Interviewer: What is the starting design, and how does it sit on its target?

Designer: It is a 67-residue minibinder against nuclear transport factor 2 like export factor 2. Its first strand pairs with the target strand running from S41 to C50, while its second helix lies across a largely hydrophobic surface that includes target F43, F86 and W99. All structures and outcomes here are computed predictions, not measurements.

Interviewer: For reference, the target sequence is: MDKRRRALTRLYLDKATLIWNGNAVSGQEALNEFFEMLPSSEFQVNVLDCQPVHEQATQSQTTVLVVTCGTVKFDGNKQRYFNQNFLLTAQATSNSTVWKIASDCFRFQDWAN

And the starting binder, our first lead, is: DDDDDGGWYIRAKMNVTIKRDDDGNIVVTADIDVEYKGPSDDDVRQIILIVILSQILHVALYAKKNN

A model of the two together, with the target as the first chain:
Amino acid sequence: MDKRRRALTRLYLDKATLIWNGNAVSGQEALNEFFEMLPSSEFQVNVLDCQPVHEQATQSQTTVLVVTCGTVKFDGNKQRYFNQNFLLTAQATSNSTVWKIASDCFRFQDWAN
Amino acid sequence: DDDDDGGWYIRAKMNVTIKRDDDGNIVVTADIDVEYKGPSDDDVRQIILIVILSQILHVALYAKKNN
């Protein structure tokens, strides 16, 4: 149980920023509370595109931009459109490359009706 | 505006289901269709996995805000 929570914590840099539907959220705090109540959900990621960020923008930190959009249903009923953007950085270790989240911005795009 | 010979991209579609079973375990299933050029297989796996696992965070934030 606790190992999976710690694994999710490792996805984010210590100073990573998370914007959820316009609200700033601490990734560490959100992760620590995460496993108390988790409703079922189904995401359909219609498009995920990932490309490098120019090194001039990142002081030569290897960084990629990930852009997703699609729909999500919670508890099988309410379908909502979303988009999400990530900046991910590559962290070199002595043995391998590890990707981590530097920024995560998620927003519901429910409009019309 | 160069050719894509040394290009680098990942492009994907996914259906991801996140559920909690009766024992409290989080069960994640994903149906993934991915195309990529440039990154290693391991880089692609990590990036796709990060996207999927971040959905767990977003589900919990949804639940917290709506409770």

Each step substitutes binder residues in the current lead. How does I10→L + Q55→N + L61→F rank against it?

Designer: Level, in predicted binding. On the strand, L10 keeps its backbone hydrogen bond to target C50. On the helix, N55 still meets target F43, while F61 leaves target W20, V25 and A30 for R5, T9, F35 and E36. Contacts are traded without a net gain, and the lead stays.

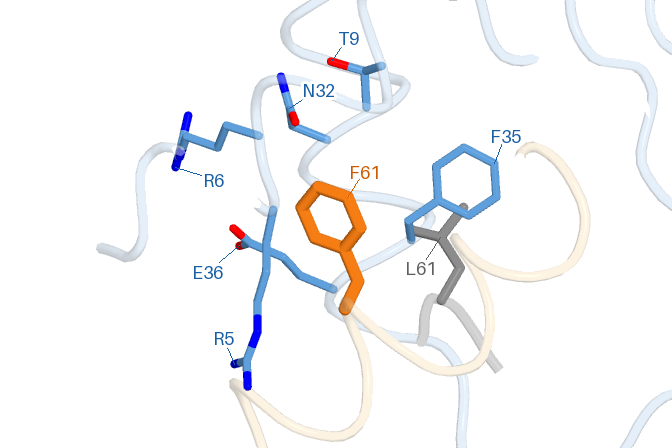
L61→F near target R5, T9, F35 and E36, with the old side chain gray, the new one orange and target residues blue. Only one of the repeated predictions is pictured each time, with dashes for its possible hydrogen bonds; the text goes by what most predictions agree on, which may be fewer bonds.

Interviewer: Would N25→K impair recognition of the target?

Designer: No, predicted recognition stays steady. N25, on the second strand, only grazes target R4, and lysine finds no lasting partner, so there seems little to lose.

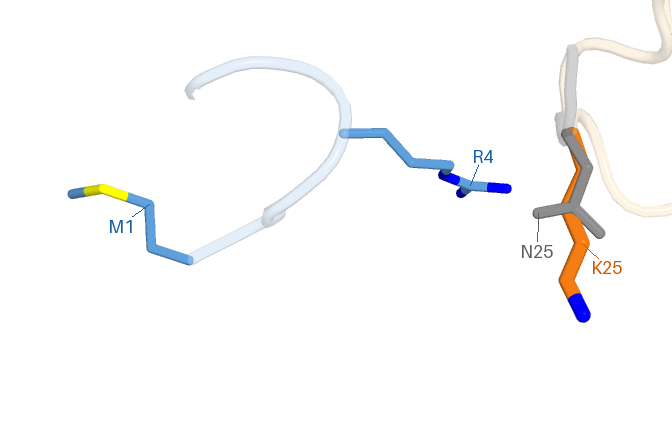
N25→K beside target M1 and R4.

Interviewer: Where does I10→V + L53→F + A63→L stand?

Designer: Even with the current lead, as modelled. V10 keeps the pairing with target C50, and L63 touches target P39 as alanine does. The larger helix residue F53 adds target T9, Y12 and F35 to L8 and L11, but the extra contact brings the combination no advantage.

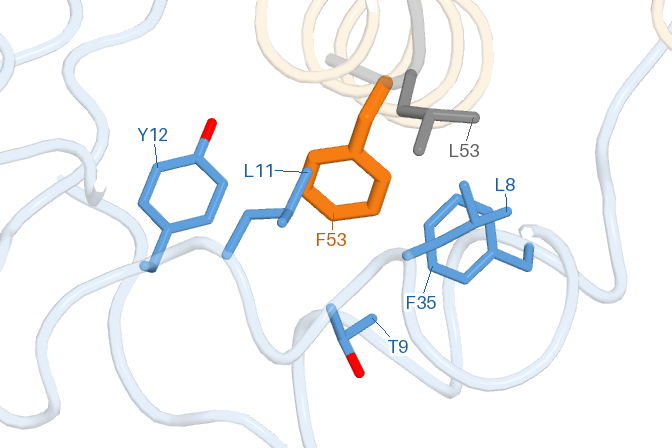
L53→F among target L8, T9, L11, Y12 and F35.

Interviewer: Suppose I claim L61→E makes a better binder. Do you agree?

Designer: No, it is predicted to be about equal. Glutamate keeps target W20 and swaps V25 and A30 for F34. Burying a charge is usually costly, so this late helix position may be partly exposed.

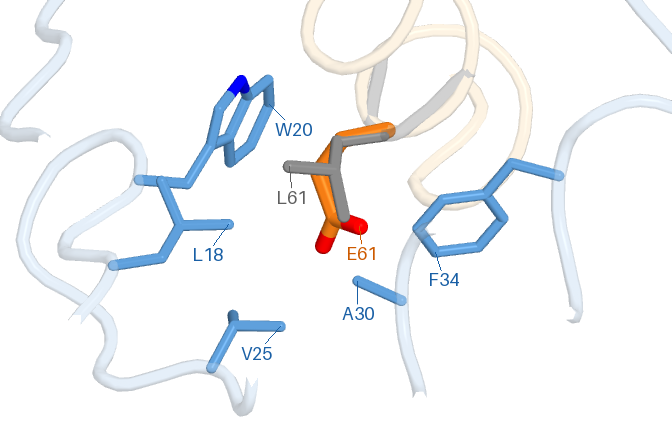
L61→E near target W20, V25, A30 and F34.

Interviewer: Which way does affinity move with K13→R + S54→Y + V59→R?

Designer: Predicted affinity stays put. R13 remains marginal. Y54 leaves target Q84 and F86 for L8, Y12 and F35, and R59 exchanges a mostly hydrophobic patch for a hydrogen bond to target S41. The binder shifts, with M14 pairing to target N46 instead of V45.

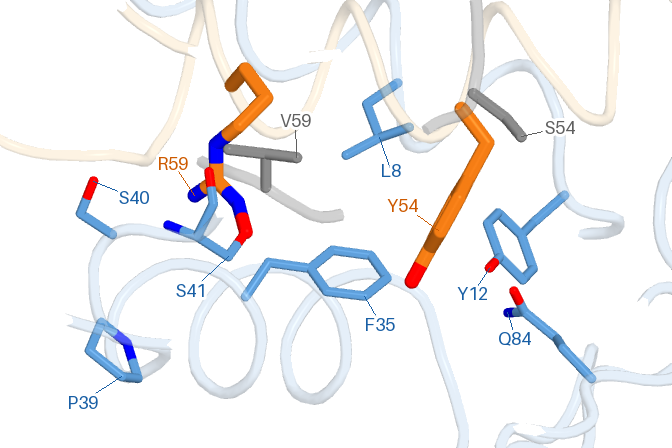
V59→R and S54→Y with target L8, Y12, F35 and S41, the old binder overlaid on the new pose.

Interviewer: How would you rank Q46→E + L61→F + Y62→H?

Designer: Alongside the current lead, by prediction. E46 retains a hydrogen bond to the backbone of target W99. F61 again finds target R5, F35 and E36, and H62 moves from target F74 and F108 to P39 and S40. The strand slips as before, suggesting two comparable ways of docking.

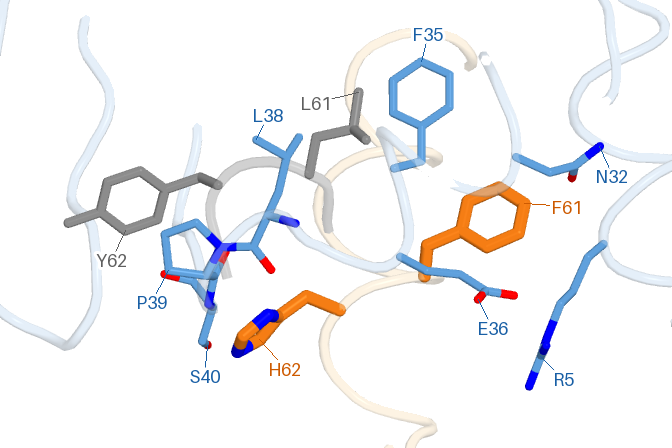
L61→F and Y62→H near target R5, F35, E36, P39 and S40, the old binder overlaid on the new pose.

Interviewer: Is it true that I48→M + I56→N + V59→T would harm recognition?

Designer: No, computed recognition holds. Helix position 48 contributes little either way. N56 loses isoleucine's contacts with target F34 and L38, and T59 trades valine's patch for a hydrogen bond to the backbone of target S41. The binder shifts again, which may offset the lost hydrophobic contact.

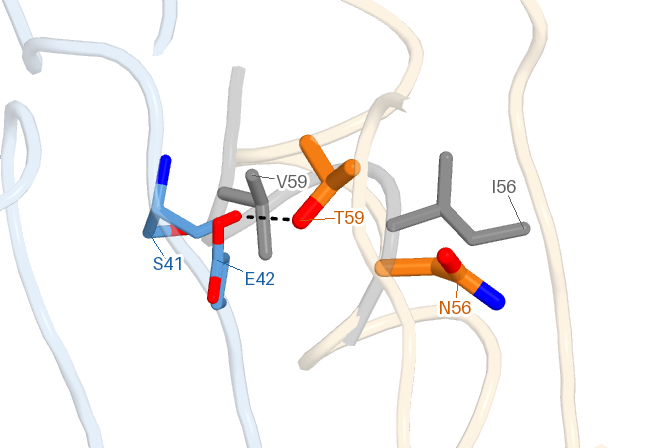
V59→T and I56→N near target S41 and E42, the old binder overlaid on the new pose.

Interviewer: Where does S54→G leave us?

Designer: Level in predicted binding. Glycine gives up serine's hydrogen bond to target Q84 and only brushes F86. Apparently the serine side chain is dispensable.

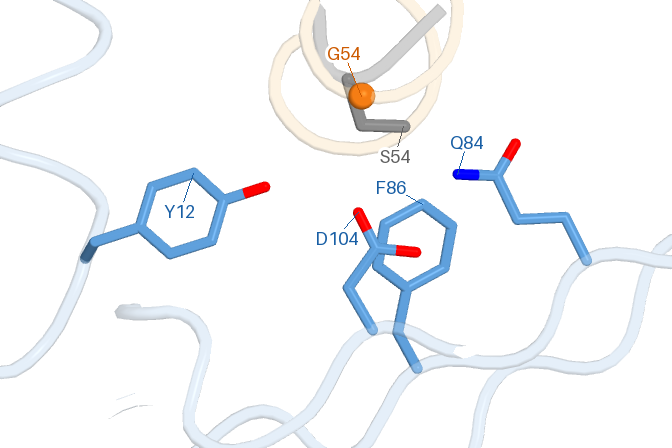
S54→G facing target Q84, F86 and D104.

Interviewer: Would you call Y62→L a better binder?

Designer: No, the prediction is about the same. Leucine keeps target F74 and F108 and adds W20, so an aliphatic side chain seems to serve as well as the ring.

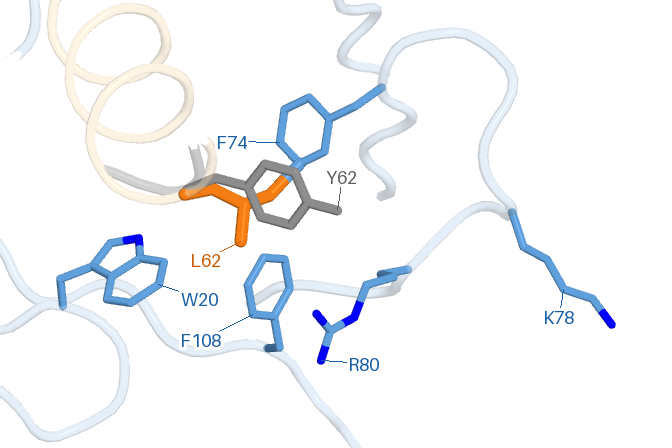
Y62→L beside target W20, F74 and F108.

Interviewer: Does N25→W move affinity up or down?

Designer: Neither, as modelled. Even tryptophan merely skims target M1, D2 and R5. Like the lysine result, this suggests position 25 is peripheral.

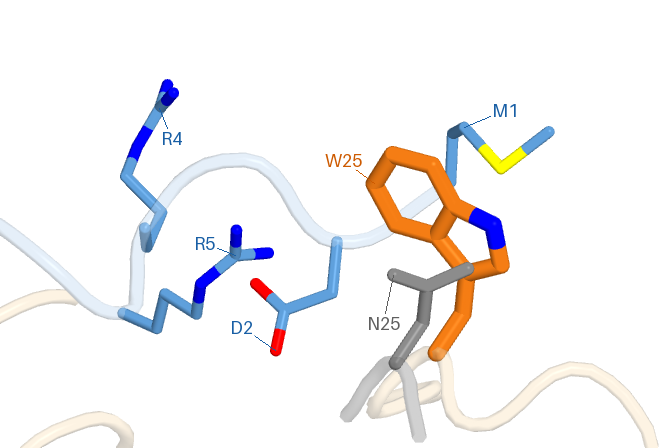
N25→W near target M1, D2, R4 and R5.

Interviewer: How does W8→I + I26→N + V59→Y rank?

Designer: Below the current lead in predicted binding, so it is dropped. In the loop before the first strand, W8 covers target C50, Q51, P52 and V64, whereas isoleucine reaches only P52. On the second strand, N26 loses the hydrophobic contact with target F35 and L38 and the backbone hydrogen bond to R4. Y59 gains target S40 but loses L38 and F43. Reduced hydrophobic burial is a plausible cause, though no single substitution can be blamed.

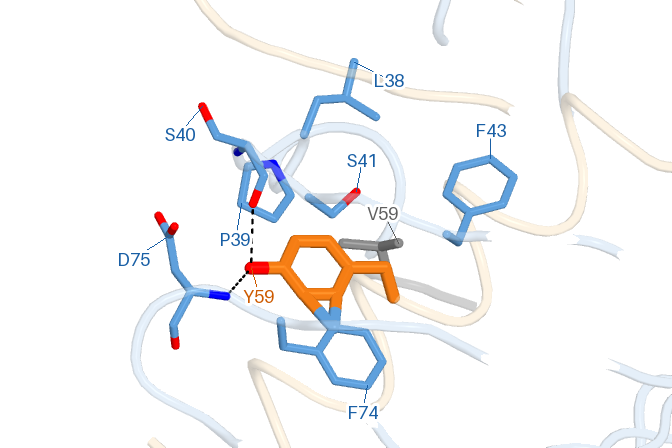
V59→Y among target L38, P39, S40, S41, F43 and F74.

Interviewer: Would M14→S weaken recognition?

Designer: No, it is expected to stay steady. Serine loses methionine's side-chain contact with target V45 but keeps the backbone hydrogen bond, which is probably what matters in strand pairing.

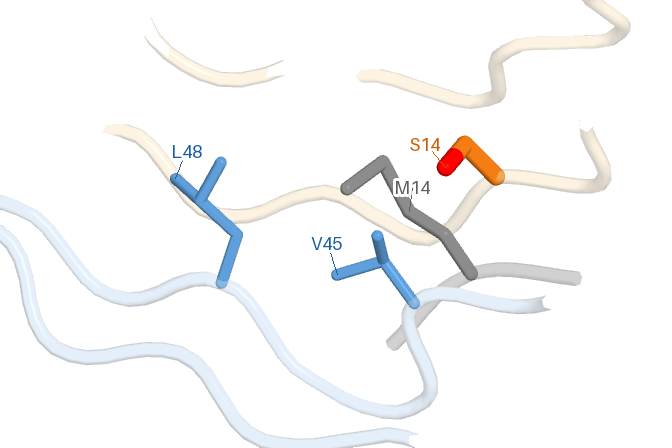
M14→S beside target V45 and L48.

Interviewer: Where does M14→Q + D43→W + S54→Q stand?

Designer: Far behind in predicted binding, and the lead stays. No reliable bound arrangement emerges, so there are no new contacts to explain it. In the lead, M14 pairs with target V45, D43 hydrogen-bonds to target W99, and S54 to target Q84. Positions 14 and 54 tolerate other substitutions, which makes bulky tryptophan at helix position 43 a suspect, but either glutamine could contribute.

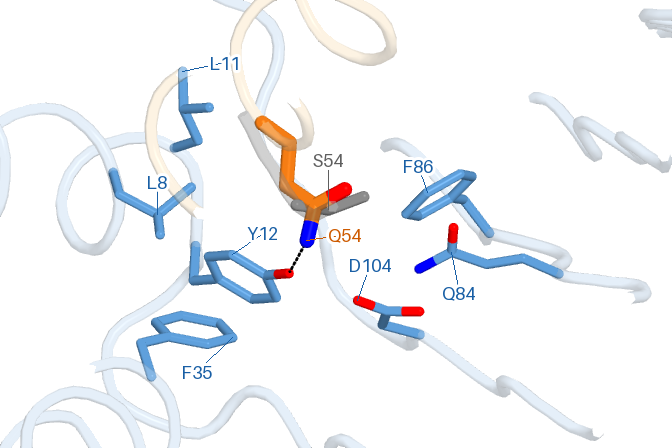
S54→Q with target Y12, Q84, F86 and D104.

Interviewer: I propose that L57→V + V59→I + A60→I binds better. Agreed?

Designer: No, it is computed to be about equal. Along the helix, V57 keeps target Y12 and L31 but loses L18 and A30. I59 retains valine's partners, and I60 adds target L31 to F34. These modest hydrophobic changes may simply balance.

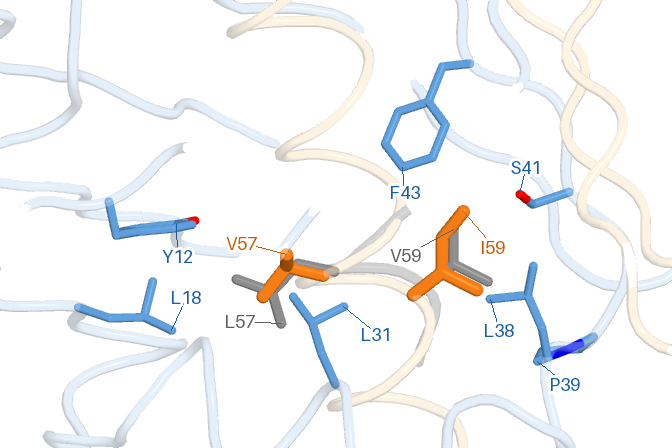
V59→I and L57→V near target Y12, L31, L38 and F43.

Interviewer: What does R20→Y do to affinity?

Designer: It leaves predicted affinity unchanged. At the end of the first strand, arginine touches target F35 and hydrogen-bonds to its backbone. Tyrosine does the same with target L38, apparently an even exchange.

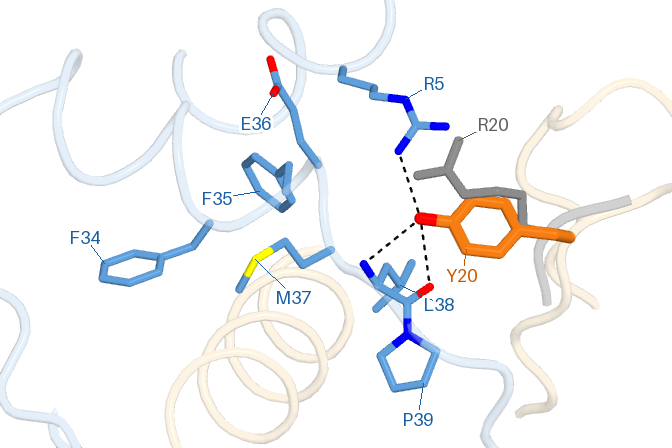
R20→Y near target F35, E36 and L38.

Interviewer: How should R20→K + L61→Q + K65→L be ranked?

Designer: Level again, by prediction. K20 touches target L38 without arginine's hydrogen bond. Q61 keeps target W20 and V25, and L65, just past the helix, meets target W20 as lysine does. None seems to demand one particular chemistry.

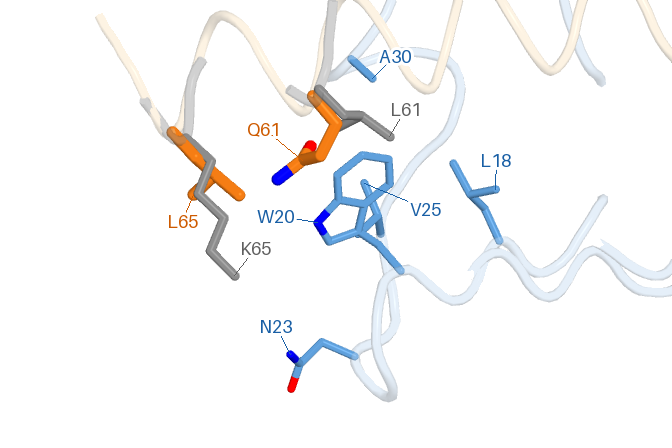
L61→Q and K65→L around target W20, V25 and A30.

Interviewer: True or false: Q55→K would impair recognition?

Designer: False, recognition is predicted to improve, and this becomes the current lead. K55, in mid-helix, keeps the contact with target F43 and gains a hydrogen bond to target Q84, while binder S54 loses its own. Lysine's long hydrocarbon stem can lie against a ring while its amino tip reaches a polar partner. That may be what the shorter glutamine and asparagine miss.

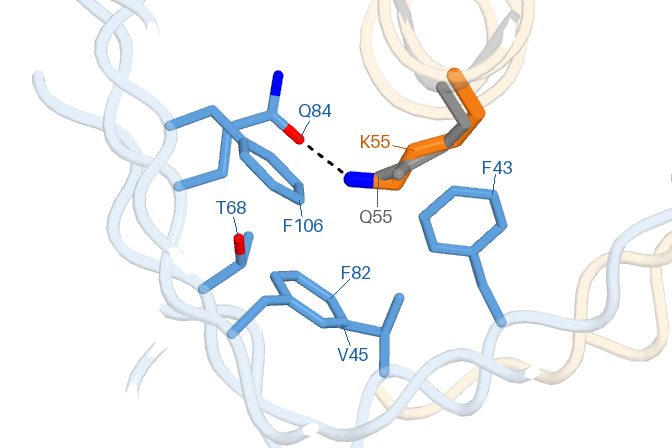
Q55→K among target F43, F82 and Q84.

Interviewer: Where does R11→Y + K19→R + Q46→K stand against that lead?

Designer: Ahead in predicted binding, so all three are carried forward with K55. On the strand, Y11 rests against target D49 and R19 against target E42, where their predecessors make only glancing contacts. On the helix, K46 still touches target W99 and hydrogen-bonds to the backbone of T97, though not to that of W99. The binder shifts, pairing M14 with target N46. Similar shifts earlier bring no gain, so the firmer side-chain contacts may matter, but the credit cannot be divided.

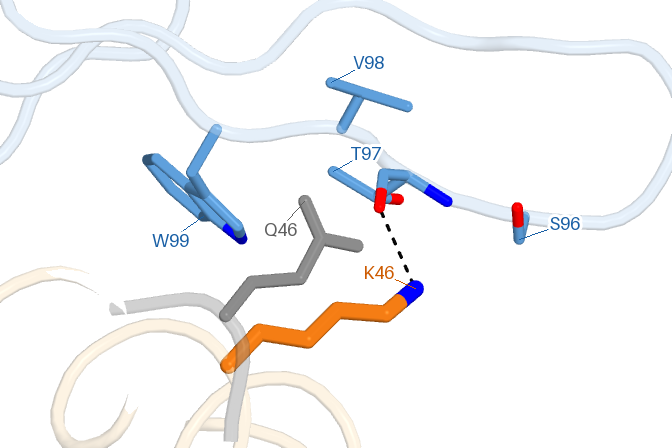
Q46→K beside target S96, T97, V98 and W99.

Interviewer: Would you agree that K55→I is a better binder?

Designer: No, it is predicted to bind worse, and lysine stays. Isoleucine keeps the contacts with target F43 and F82 but cannot hydrogen-bond to Q84, and binder M14 slips back to target V45. This supports the inference that position 55 benefits from a polar tip as well as hydrophobic contact.

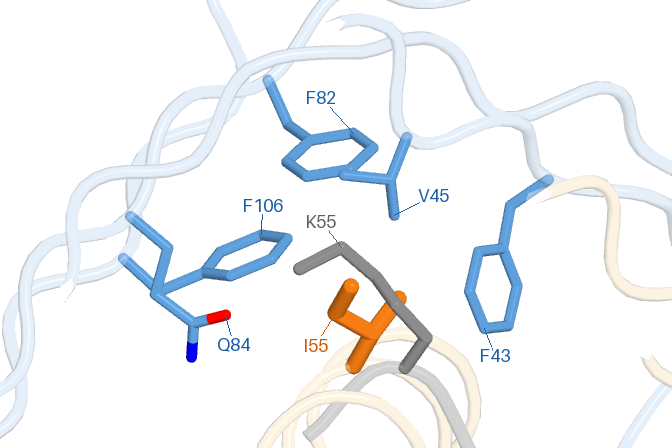
K55→I near target F43, F82 and Q84, the old binder overlaid on the new pose.

Interviewer: Which design comes out best overall?

Designer: The one with R11→Y + K19→R + Q46→K + Q55→K. It is predicted to bind far better than the start, with a confidently modelled interface. Its sequence is: DDDDDGGWYIYAKMNVTIRRDDDGNIVVTADIDVEYKGPSDDDVRKIILIVILSKILHVALYAKKNN

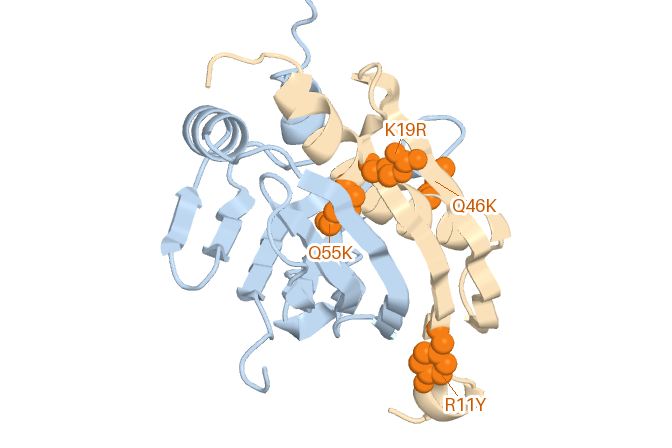
The final complex, with the target pale blue, the binder pale orange and side chains that differ from the start as orange spheres.

Interviewer: What does this target want from a binder?

Designer: The predictions favor a paired strand beside a mostly hydrophobic helix. Binder positions 10, 12, 14, 16 and 18 supply backbone hydrogen bonds along target F43 to C50, with W8 covering the patch around target P52. On the helix, I47, I50, V51, L53 and L57 provide nonpolar contact with target residues including L11, F86, L88 and W99, while D43 hydrogen-bonds to W99.

The clearest preference is lysine at 55, lying against target F43 and F82 and reaching Q84. Tyrosine at 11, arginine at 19 and lysine at 46 are favored as a set. Positions 25, 61 and 62 accept varied side chains in the starting design, without predicted gain.

The predictions argue against isoleucine at 55, and against the combinations W8→I + I26→N + V59→Y and especially M14→Q + D43→W + S54→Q. They give little reason to add bulk for its own sake.